# Designing a minibinder for HapK

The target is the REDY-like protein HapK from Burkholderiales.

Target sequence: MKKYLTIAMTNAAEGREADYNDWYENQHVFDVLAIPGVKSAQRFRMSDQSRQQLGYRYMALYEIETADITDIHKAIAQRAGTAAMPRSDAVGTDRMFLDYEVISPRITAEEAEAKRPKS

Starting binder: GDEKAALAEEIAALIEELAKSEGKDRAIVNRILELFDQLEQAIEDSGGDPEAEEERQRLMRLFMKFFVV

In silico complex, binder last:
């Protein structure tokens, strides 16, 4: 088993932001979570104060555990546009999807403080 | 050999056809998924094939452009 962080960067279609956010937040993330191996999901909007700007206003972040990430890709393709994962025309066409493999443990600030050298 | 290359060629042709409906033709999607399974099995049955595996991954990236995560 391998662990991944999958990053979905998307935009709303012009004039469709409310429909896009409603679909993503109330339907789509749960449909993705229903795929075996998808362990969590969280949605983000690019901050107006971000030091750099990309052409993607929204991001969904998924924690995934799977032997082969292409099993997740196939599951998305199989489900998209069915009752298991309805499409939305409120999603813009400019999109970026990335899969990063986990290479280190997750460390919290509390854990890091406990491990800091003491003077 | 011939089987892996023929499967990859068929997948590529179906991806081009799928583009005409912007990924929405579910019959074509399901056919492509079946062919990916067959290609994976053929690669495994031959004890691995780095060139076929590279082509499989390239085709998967092209295919996945149609689907929102």
């Amino acid at each position: 088993m391998k662990k991944y962080l999958t990053i979905a960067m998307t935009n709303a279609a012009e004039g469709r932001e409310a429909d896009y956010n409603d679909w993503y937040e109330n339907q789509h993330v749960f449909d993705v979570l229903a795929i075996p191996g998808v362990k969590s999901a969280q949605r983000f909007r690019m901050s107006d104060q971000s030091r750099q700007q990309l052409g993607y206003r929204y991001m969904a972040l998924y924690e995934i555990e799977t032997a082969d990430i292409t099993d997740i890709h196939k599951a998305i393709a199989q489900r998209a546009g069915t009752a298991a994962m309805p499409r939305s025309d409120a999603v813009g066409t400019d999109r970026m999807f990335l899969d990063y493999e986990v290479i280190s443990p997750r460390i919290t600030a509390e854990e890091a403080e406990a491990k800091r050298p003491k003077s | 050999g011939d089987e892996k290359a023929a499967l990859a060629e068929e997948i590529a042709a179906l991806i081009e056809e799928l583009a005409k409906s912007e990924g929405k033709d579910r019959a074509i999607v399901n056919r492509i998924l079946e062919l990916f399974d067959q290609l994976e099995q053929a690669i495994e049955d031959s004890g691995g094939d780095p060139e076929a595996e590279e082509e499989r991954q390239r085709l998967m990236r092209l295919f996945m452009k149609f689907f929102v995560v």

All structures and binding changes here are predicted and scored by computer, not measured in a laboratory.

## Trial 1

In the binder's helix 2, R26 rests on target T82 and E40 forms a salt bridge with target K74, which M60 in helix 3 also touches. What do R26Y, E40R and M60F do?

Result: Predicted binding is greatly reduced, with no reliable placement on the target. Reversing the charge beside K74 may contribute.

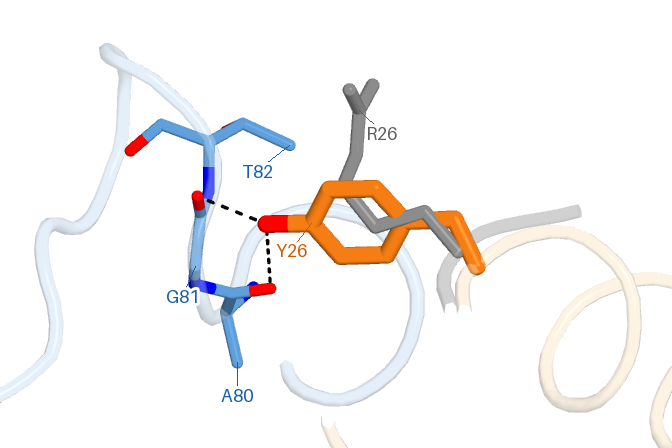
R26Y near target A80, G81 and T82, with the old side chain gray, the new one orange and target residues blue. Only one of the repeated predictions is pictured each time, with dashes for its possible hydrogen bonds; a bond that most other predictions lack is treated as absent in the text.

## Trial 2

Binder L33 in helix 2 lies against target K74, A77 and Q78, and F67 in the binder's tail also meets A77. How do L33Y and F67Y fare?

Result: The variant is predicted to bind far worse, and its position is uncertain. This patch may lack room for tyrosines, or partners for their hydroxyls.

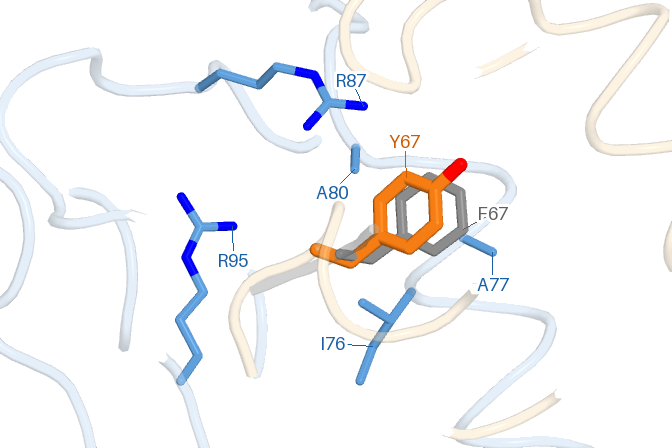
F67Y near target I76, A77, A80, R87 and R95.

## Trial 3

Binder F63 (helix 3) and F67 touch target A77, while the binder's last residue, V69, nestles against target Y62, I76 and F97. What follows from F63Y, F67V and V69S?

Result: Predicted binding is sharply reduced, and no convincing complex emerges. Smaller tail side chains probably bury less hydrophobic surface.

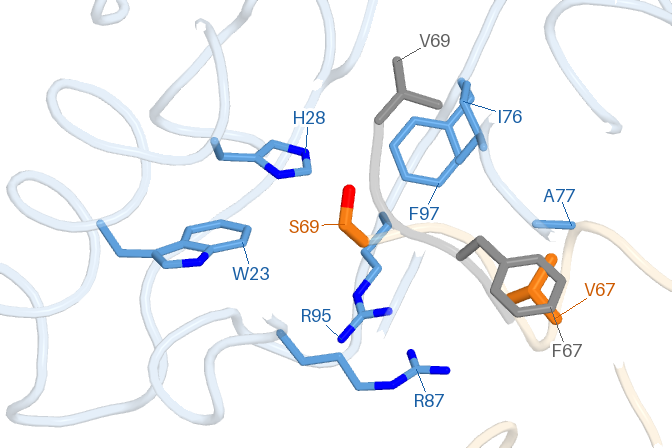
V69S and F67V overlaid on the earlier pose, near target H28, I76, A77 and F97.

## Trial 4

Binder F66, in helix 3, grazes target R87 and R95. What if F66I joins R26I, beside target T82, and V69D, beside target I76 and F97?

Result: The variant is far inferior by the score and has no dependable pose. Burying aspartate's charge among hydrophobic residues is a likely cost.

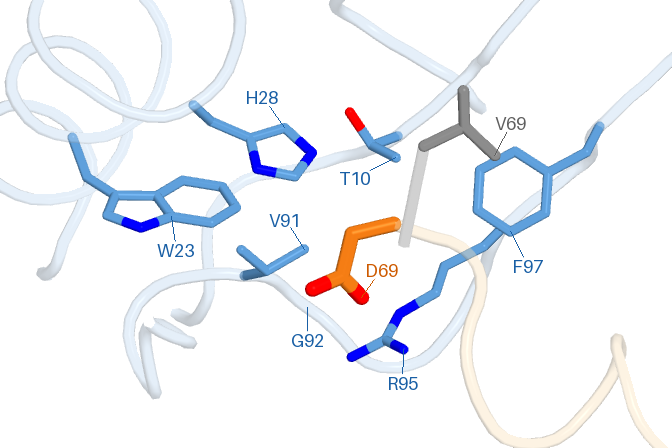
V69D overlaid on the earlier pose, near target W23, H28, R95 and F97.

## Trial 5

In binder helix 3, E54 has no lasting target contact and R56 only brushes target T70. What comes of E54R and R56K?

Result: Predicted binding is improved, and both substitutions enter the running best. Neither new residue holds a target contact, so the interface does not explain the gain.

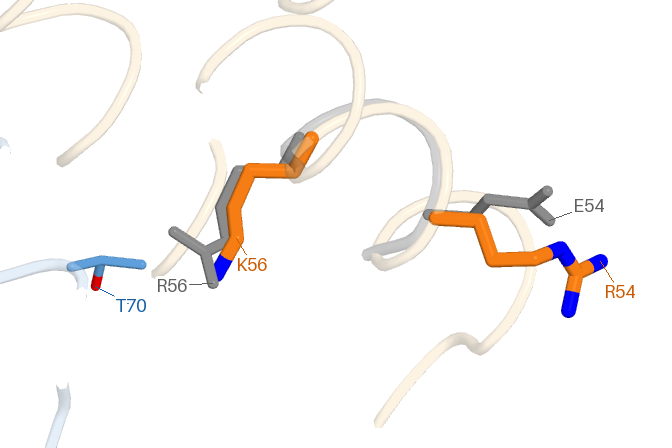
R56K and E54R with target T70.

## Trial 6

Binder loop residue K24 leans on target R87, E40 pairs with target K74, and V69 meets target Y62, I76 and F97. How do K24Y, E40H and V69L compare?

Result: They are expected to reduce affinity greatly. Binder Y24 still touches R87, but H40 loses the salt bridge, and L69 keeps its backbone hydrogen bonds without packing against Y62. Either loss could matter.

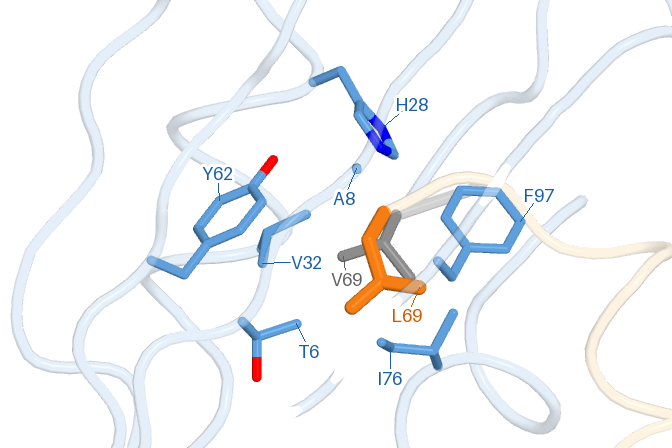
V69L among target H28, Y62, I76 and F97.

## Trial 7

Binder L33 covers target K74, A77 and Q78, and M64 in helix 3 touches target H73 and I76. What happens with L33E and M64I?

Result: The design is predicted to bind much worse. E33 hydrogen-bonds to the Q78 backbone but leaves K74 and A77, while I64 loses I76. The new polar bond apparently cannot replace nonpolar packing along this target helix.

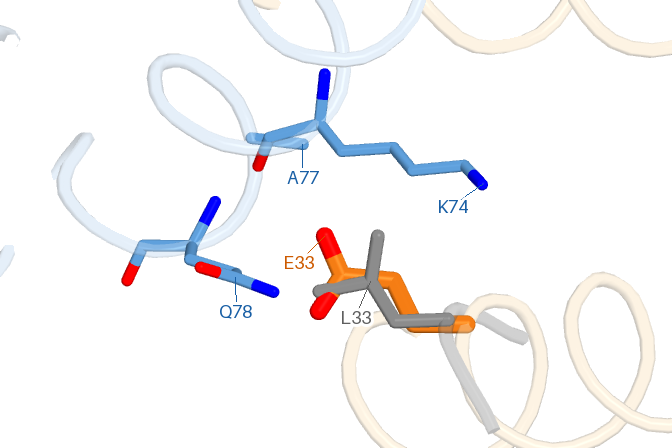
L33E beside target K74, A77 and Q78.

## Trial 8

Binder D37 and E40, in helix 2, both form salt bridges with target K74, while F67 contacts target A77 and A80. What is the effect of D37N, E40P and F67E?

Result: Predicted binding is greatly reduced, leaving no trustworthy pose. Plausible causes include removing both acids, disrupting the helix with proline and putting charge on a nonpolar patch.

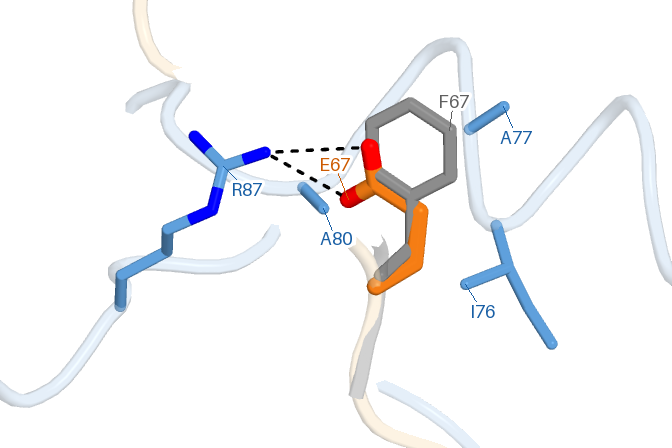
F67E near target I76, A77, A80 and R87.

## Trial 9

In the running best, R26 touches target T82 and hydrogen-bonds to the target backbone at Q78 and A80. Nearby in helix 2, binder V29 skims target A77. How do R26L and V29A perform?

Result: The pair is inferior by the score. L26 rests on target G81, and A29 has no stable contact. Leucine's side chain cannot donate hydrogen bonds, which may explain the decline.

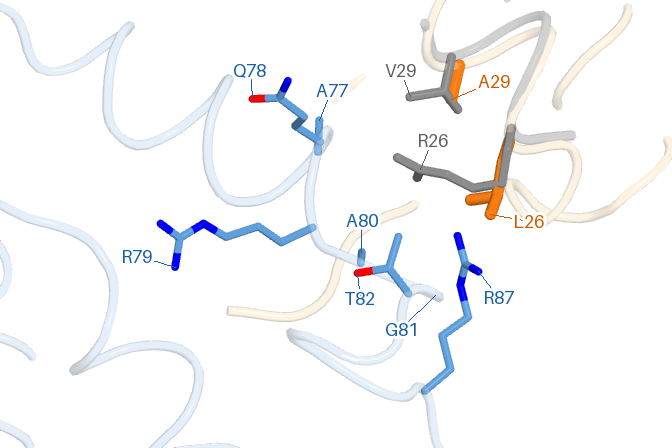
R26L and V29A near target A77, Q78, A80, G81 and T82.

## Trial 10

Binder V29 lightly touches target A77, D37 pairs with target K74, and V69 sits against target Y62, I76 and F97. What do V29E, D37E and V69I bring?

Result: The variant is predicted to bind far worse. Yet E29 gains a salt bridge to target R87, E37 keeps its own, and I69 also reaches target T6, A8 and V32. Binder G23 loses its backbone hydrogen bond to R87 and binder L33 slips off K74, so the added contacts may come at the expense of overall fit.

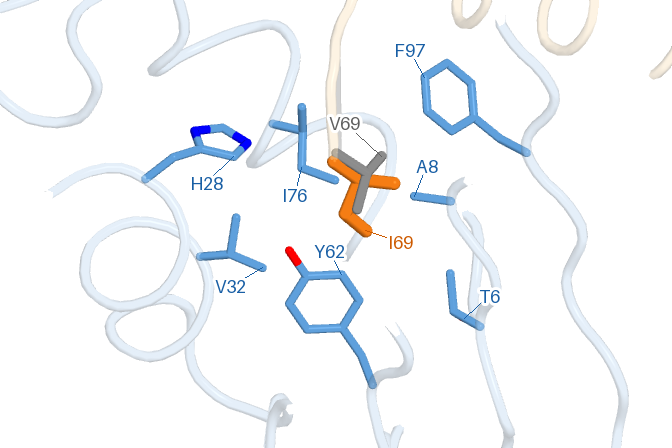
V69I among target T6, A8, V32, Y62, I76 and F97.

## Trial 11

Binder K24 lies on target R87, while F36 in helix 2 grazes target K74, the partner of binder E40. Where do K24I, F36S and E40Q lead?

Result: A large reduction in affinity is expected. I24 touches target A80 and R87, but S36 and Q40 hold no contact. Binder L33 and M60 also leave K74, and binder G23 loses its bond to R87. Loosening the grip around K74 is a likely cause.

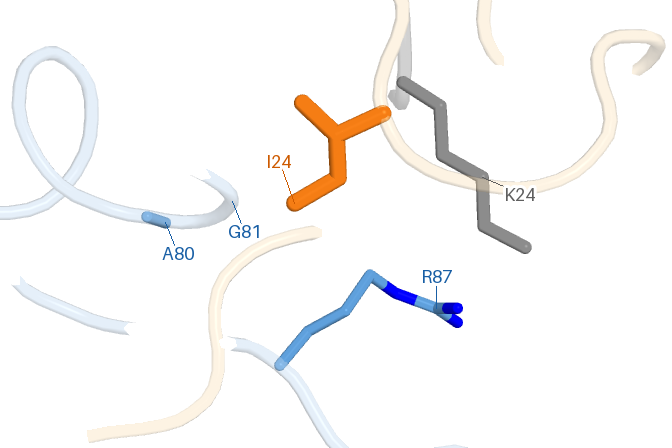
K24I near target A80, G81 and R87.

## Trial 12

In binder helix 3, F63 rests on target A77 and F66 brushes target R95. What happens when F63Y and F66Y add a hydroxyl to each ring?

Result: Predicted binding is reduced. Y63 still meets A77, and Y66 gains a backbone hydrogen bond with target R87, so the contacts offer no clear reason.

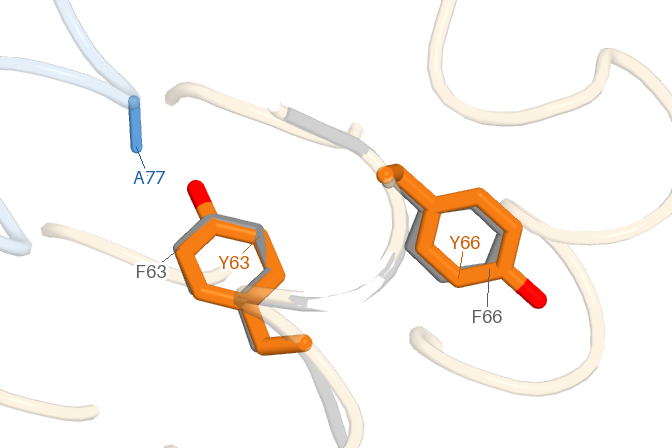
F66Y and F63Y with target A77.

## Trial 13

Binder K24 touches target R87, R26 bonds to the target backbone, and L33 spans target K74, A77 and Q78. How do K24R, R26V and L33I fare?

Result: This design is predicted to bind worse. R24 sits close to the like-charged R87, V26 makes no lasting contact, and I33 loses A77. Repulsion, missing hydrogen bonds and poorer packing could each contribute.

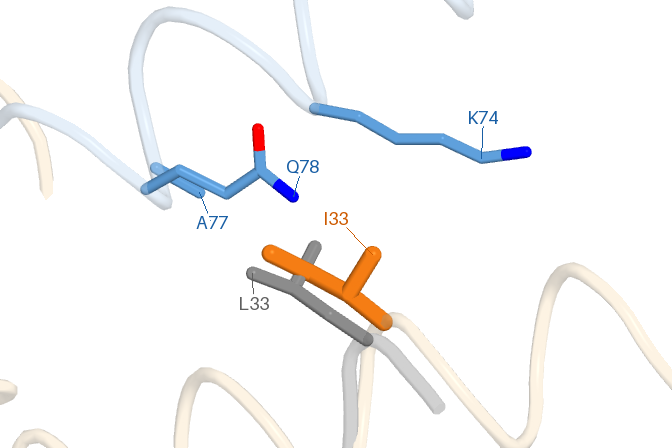
L33I beside target K74, A77 and Q78.

## Trial 14

Binder F66 only skims target R95, whereas V69 packs against target Y62, I76 and F97. What do F66I and V69P change?

Result: The variant is far inferior by the score. I66 makes a backbone hydrogen bond with R95, and P69 trades packing on Y62 for target A8 while remaining hydrogen-bonded. Proline may constrain the tail, though the contacts do not explain so large a drop.

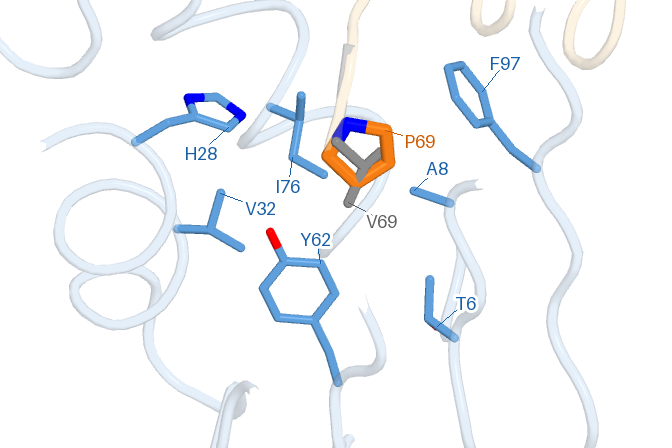
V69P among target A8, H28, Y62, I76 and F97.

## Trial 15

Binder R26 bonds to target Q78 and A80, F36 brushes target K74, and V69 meets target Y62, I76 and F97. What comes of R26L, F36Q and V69L?

Result: Together they are expected to reduce affinity. L26 makes only glancing contacts, Q36 has no steady partner, and L69 again loses packing on Y62. The losses at positions 26 and 69 seem the likeliest causes.

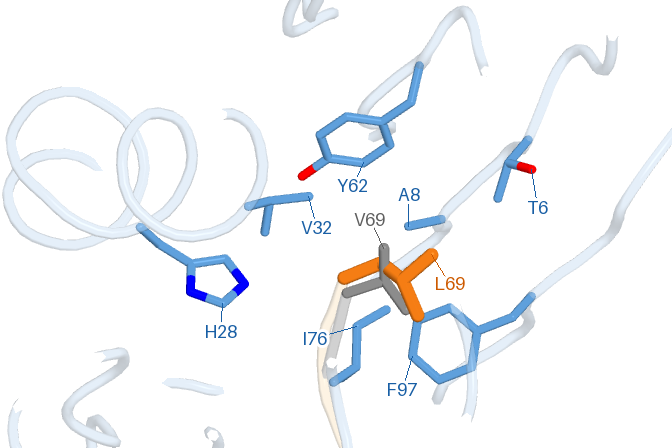
V69L near target H28, V32, Y62, I76 and F97.

## Trial 16

Binder A5 in helix 1 and E44 in helix 2 have no stable target contacts, and F36 grazes target K74. How do A5V, F36V and E44K compare?

Result: The variant is predicted to bind better and becomes the running best. V36 still only grazes K74, and binder M60 stops packing on it, so the contacts leave the gain unexplained.

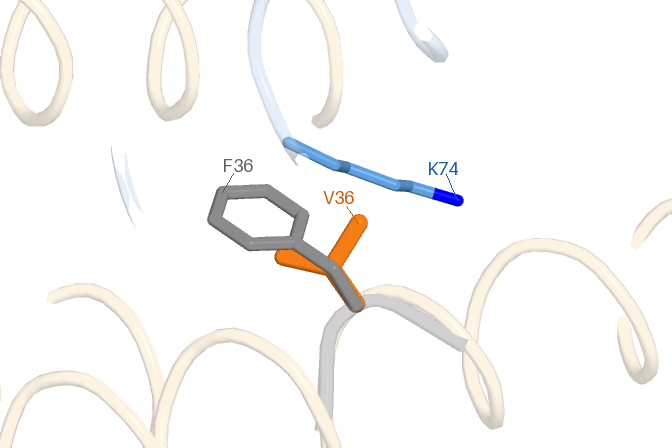
F36V beside target K74.

## Trial 17

Binder K24 leans on target R87. In the tail, V68 touches target R95 and F97 and makes a backbone hydrogen bond with target H28. What follows from K24E and V68L?

Result: Predicted binding is essentially unchanged, so the running best stays. L68 keeps the packing but moves its hydrogen bond to R95, and E24 scarcely reaches R87. Binder F66 gains a backbone bond with R87 as G23 loses one, suggesting that gains and losses roughly cancel.

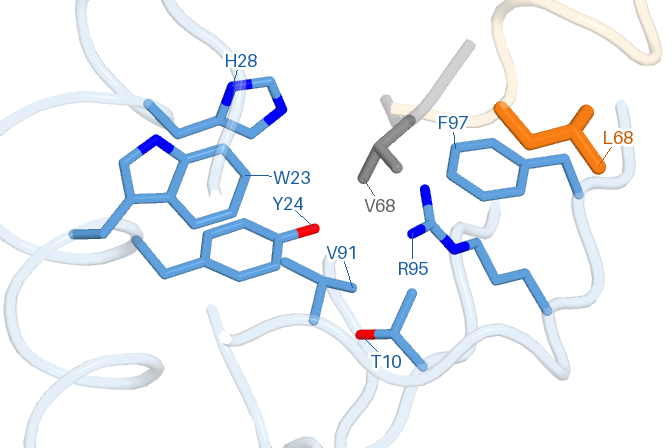
V68L near target H28, V91, R95 and F97.

## What the predictions favor

The overall best design carries A5V, F36V, E44K, E54R and R56K, and is predicted to bind far better than the start.

Final binder: GDEKVALAEEIAALIEELAKSEGKDRAIVNRILELVDQLEQAIKDSGGDPEAEREKQRLMRLFMKFFVV

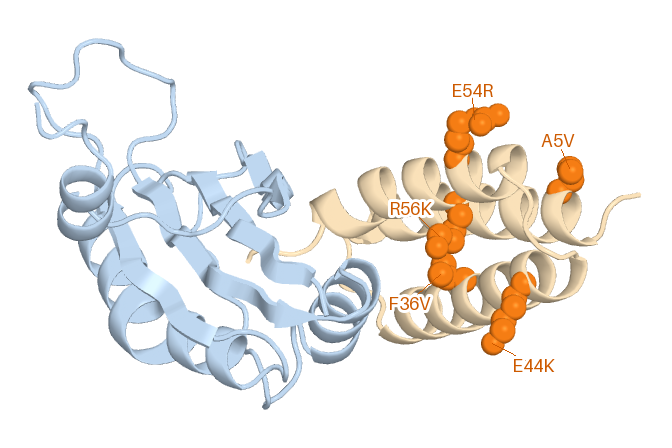
The final complex, with the target pale blue, the binder pale orange and side chains that differ from the start as orange spheres.

Both gains come from grouped substitutions outside the interface or at its edge. Each group replaces a glutamate with a basic residue, but no trial isolates that effect. The losses also come in groups, so preferences at single positions are inferences.

Along the target helix from H73 to Q78, the predictions favor the binder's hydrophobic L33, F63, M64 and F67, supported by V29, with acidic D37 and E40 pairing with target K74. They favor arginine at binder position 26, beside target T82, and a loop that holds G23 and K24 against target R87. In the binder's tail, position 68 appears to accept valine or leucine against target R95 and F97. Position 69 does best as valine, packed against target Y62, I76 and F97, with backbone hydrogen bonds to target H28 and Y62.

The predictions disfavor designs that remove the acids facing K74, put polar or charged groups on the hydrophobic contacts, or replace binder R26 or V69, even when the new side chain touches more of the target.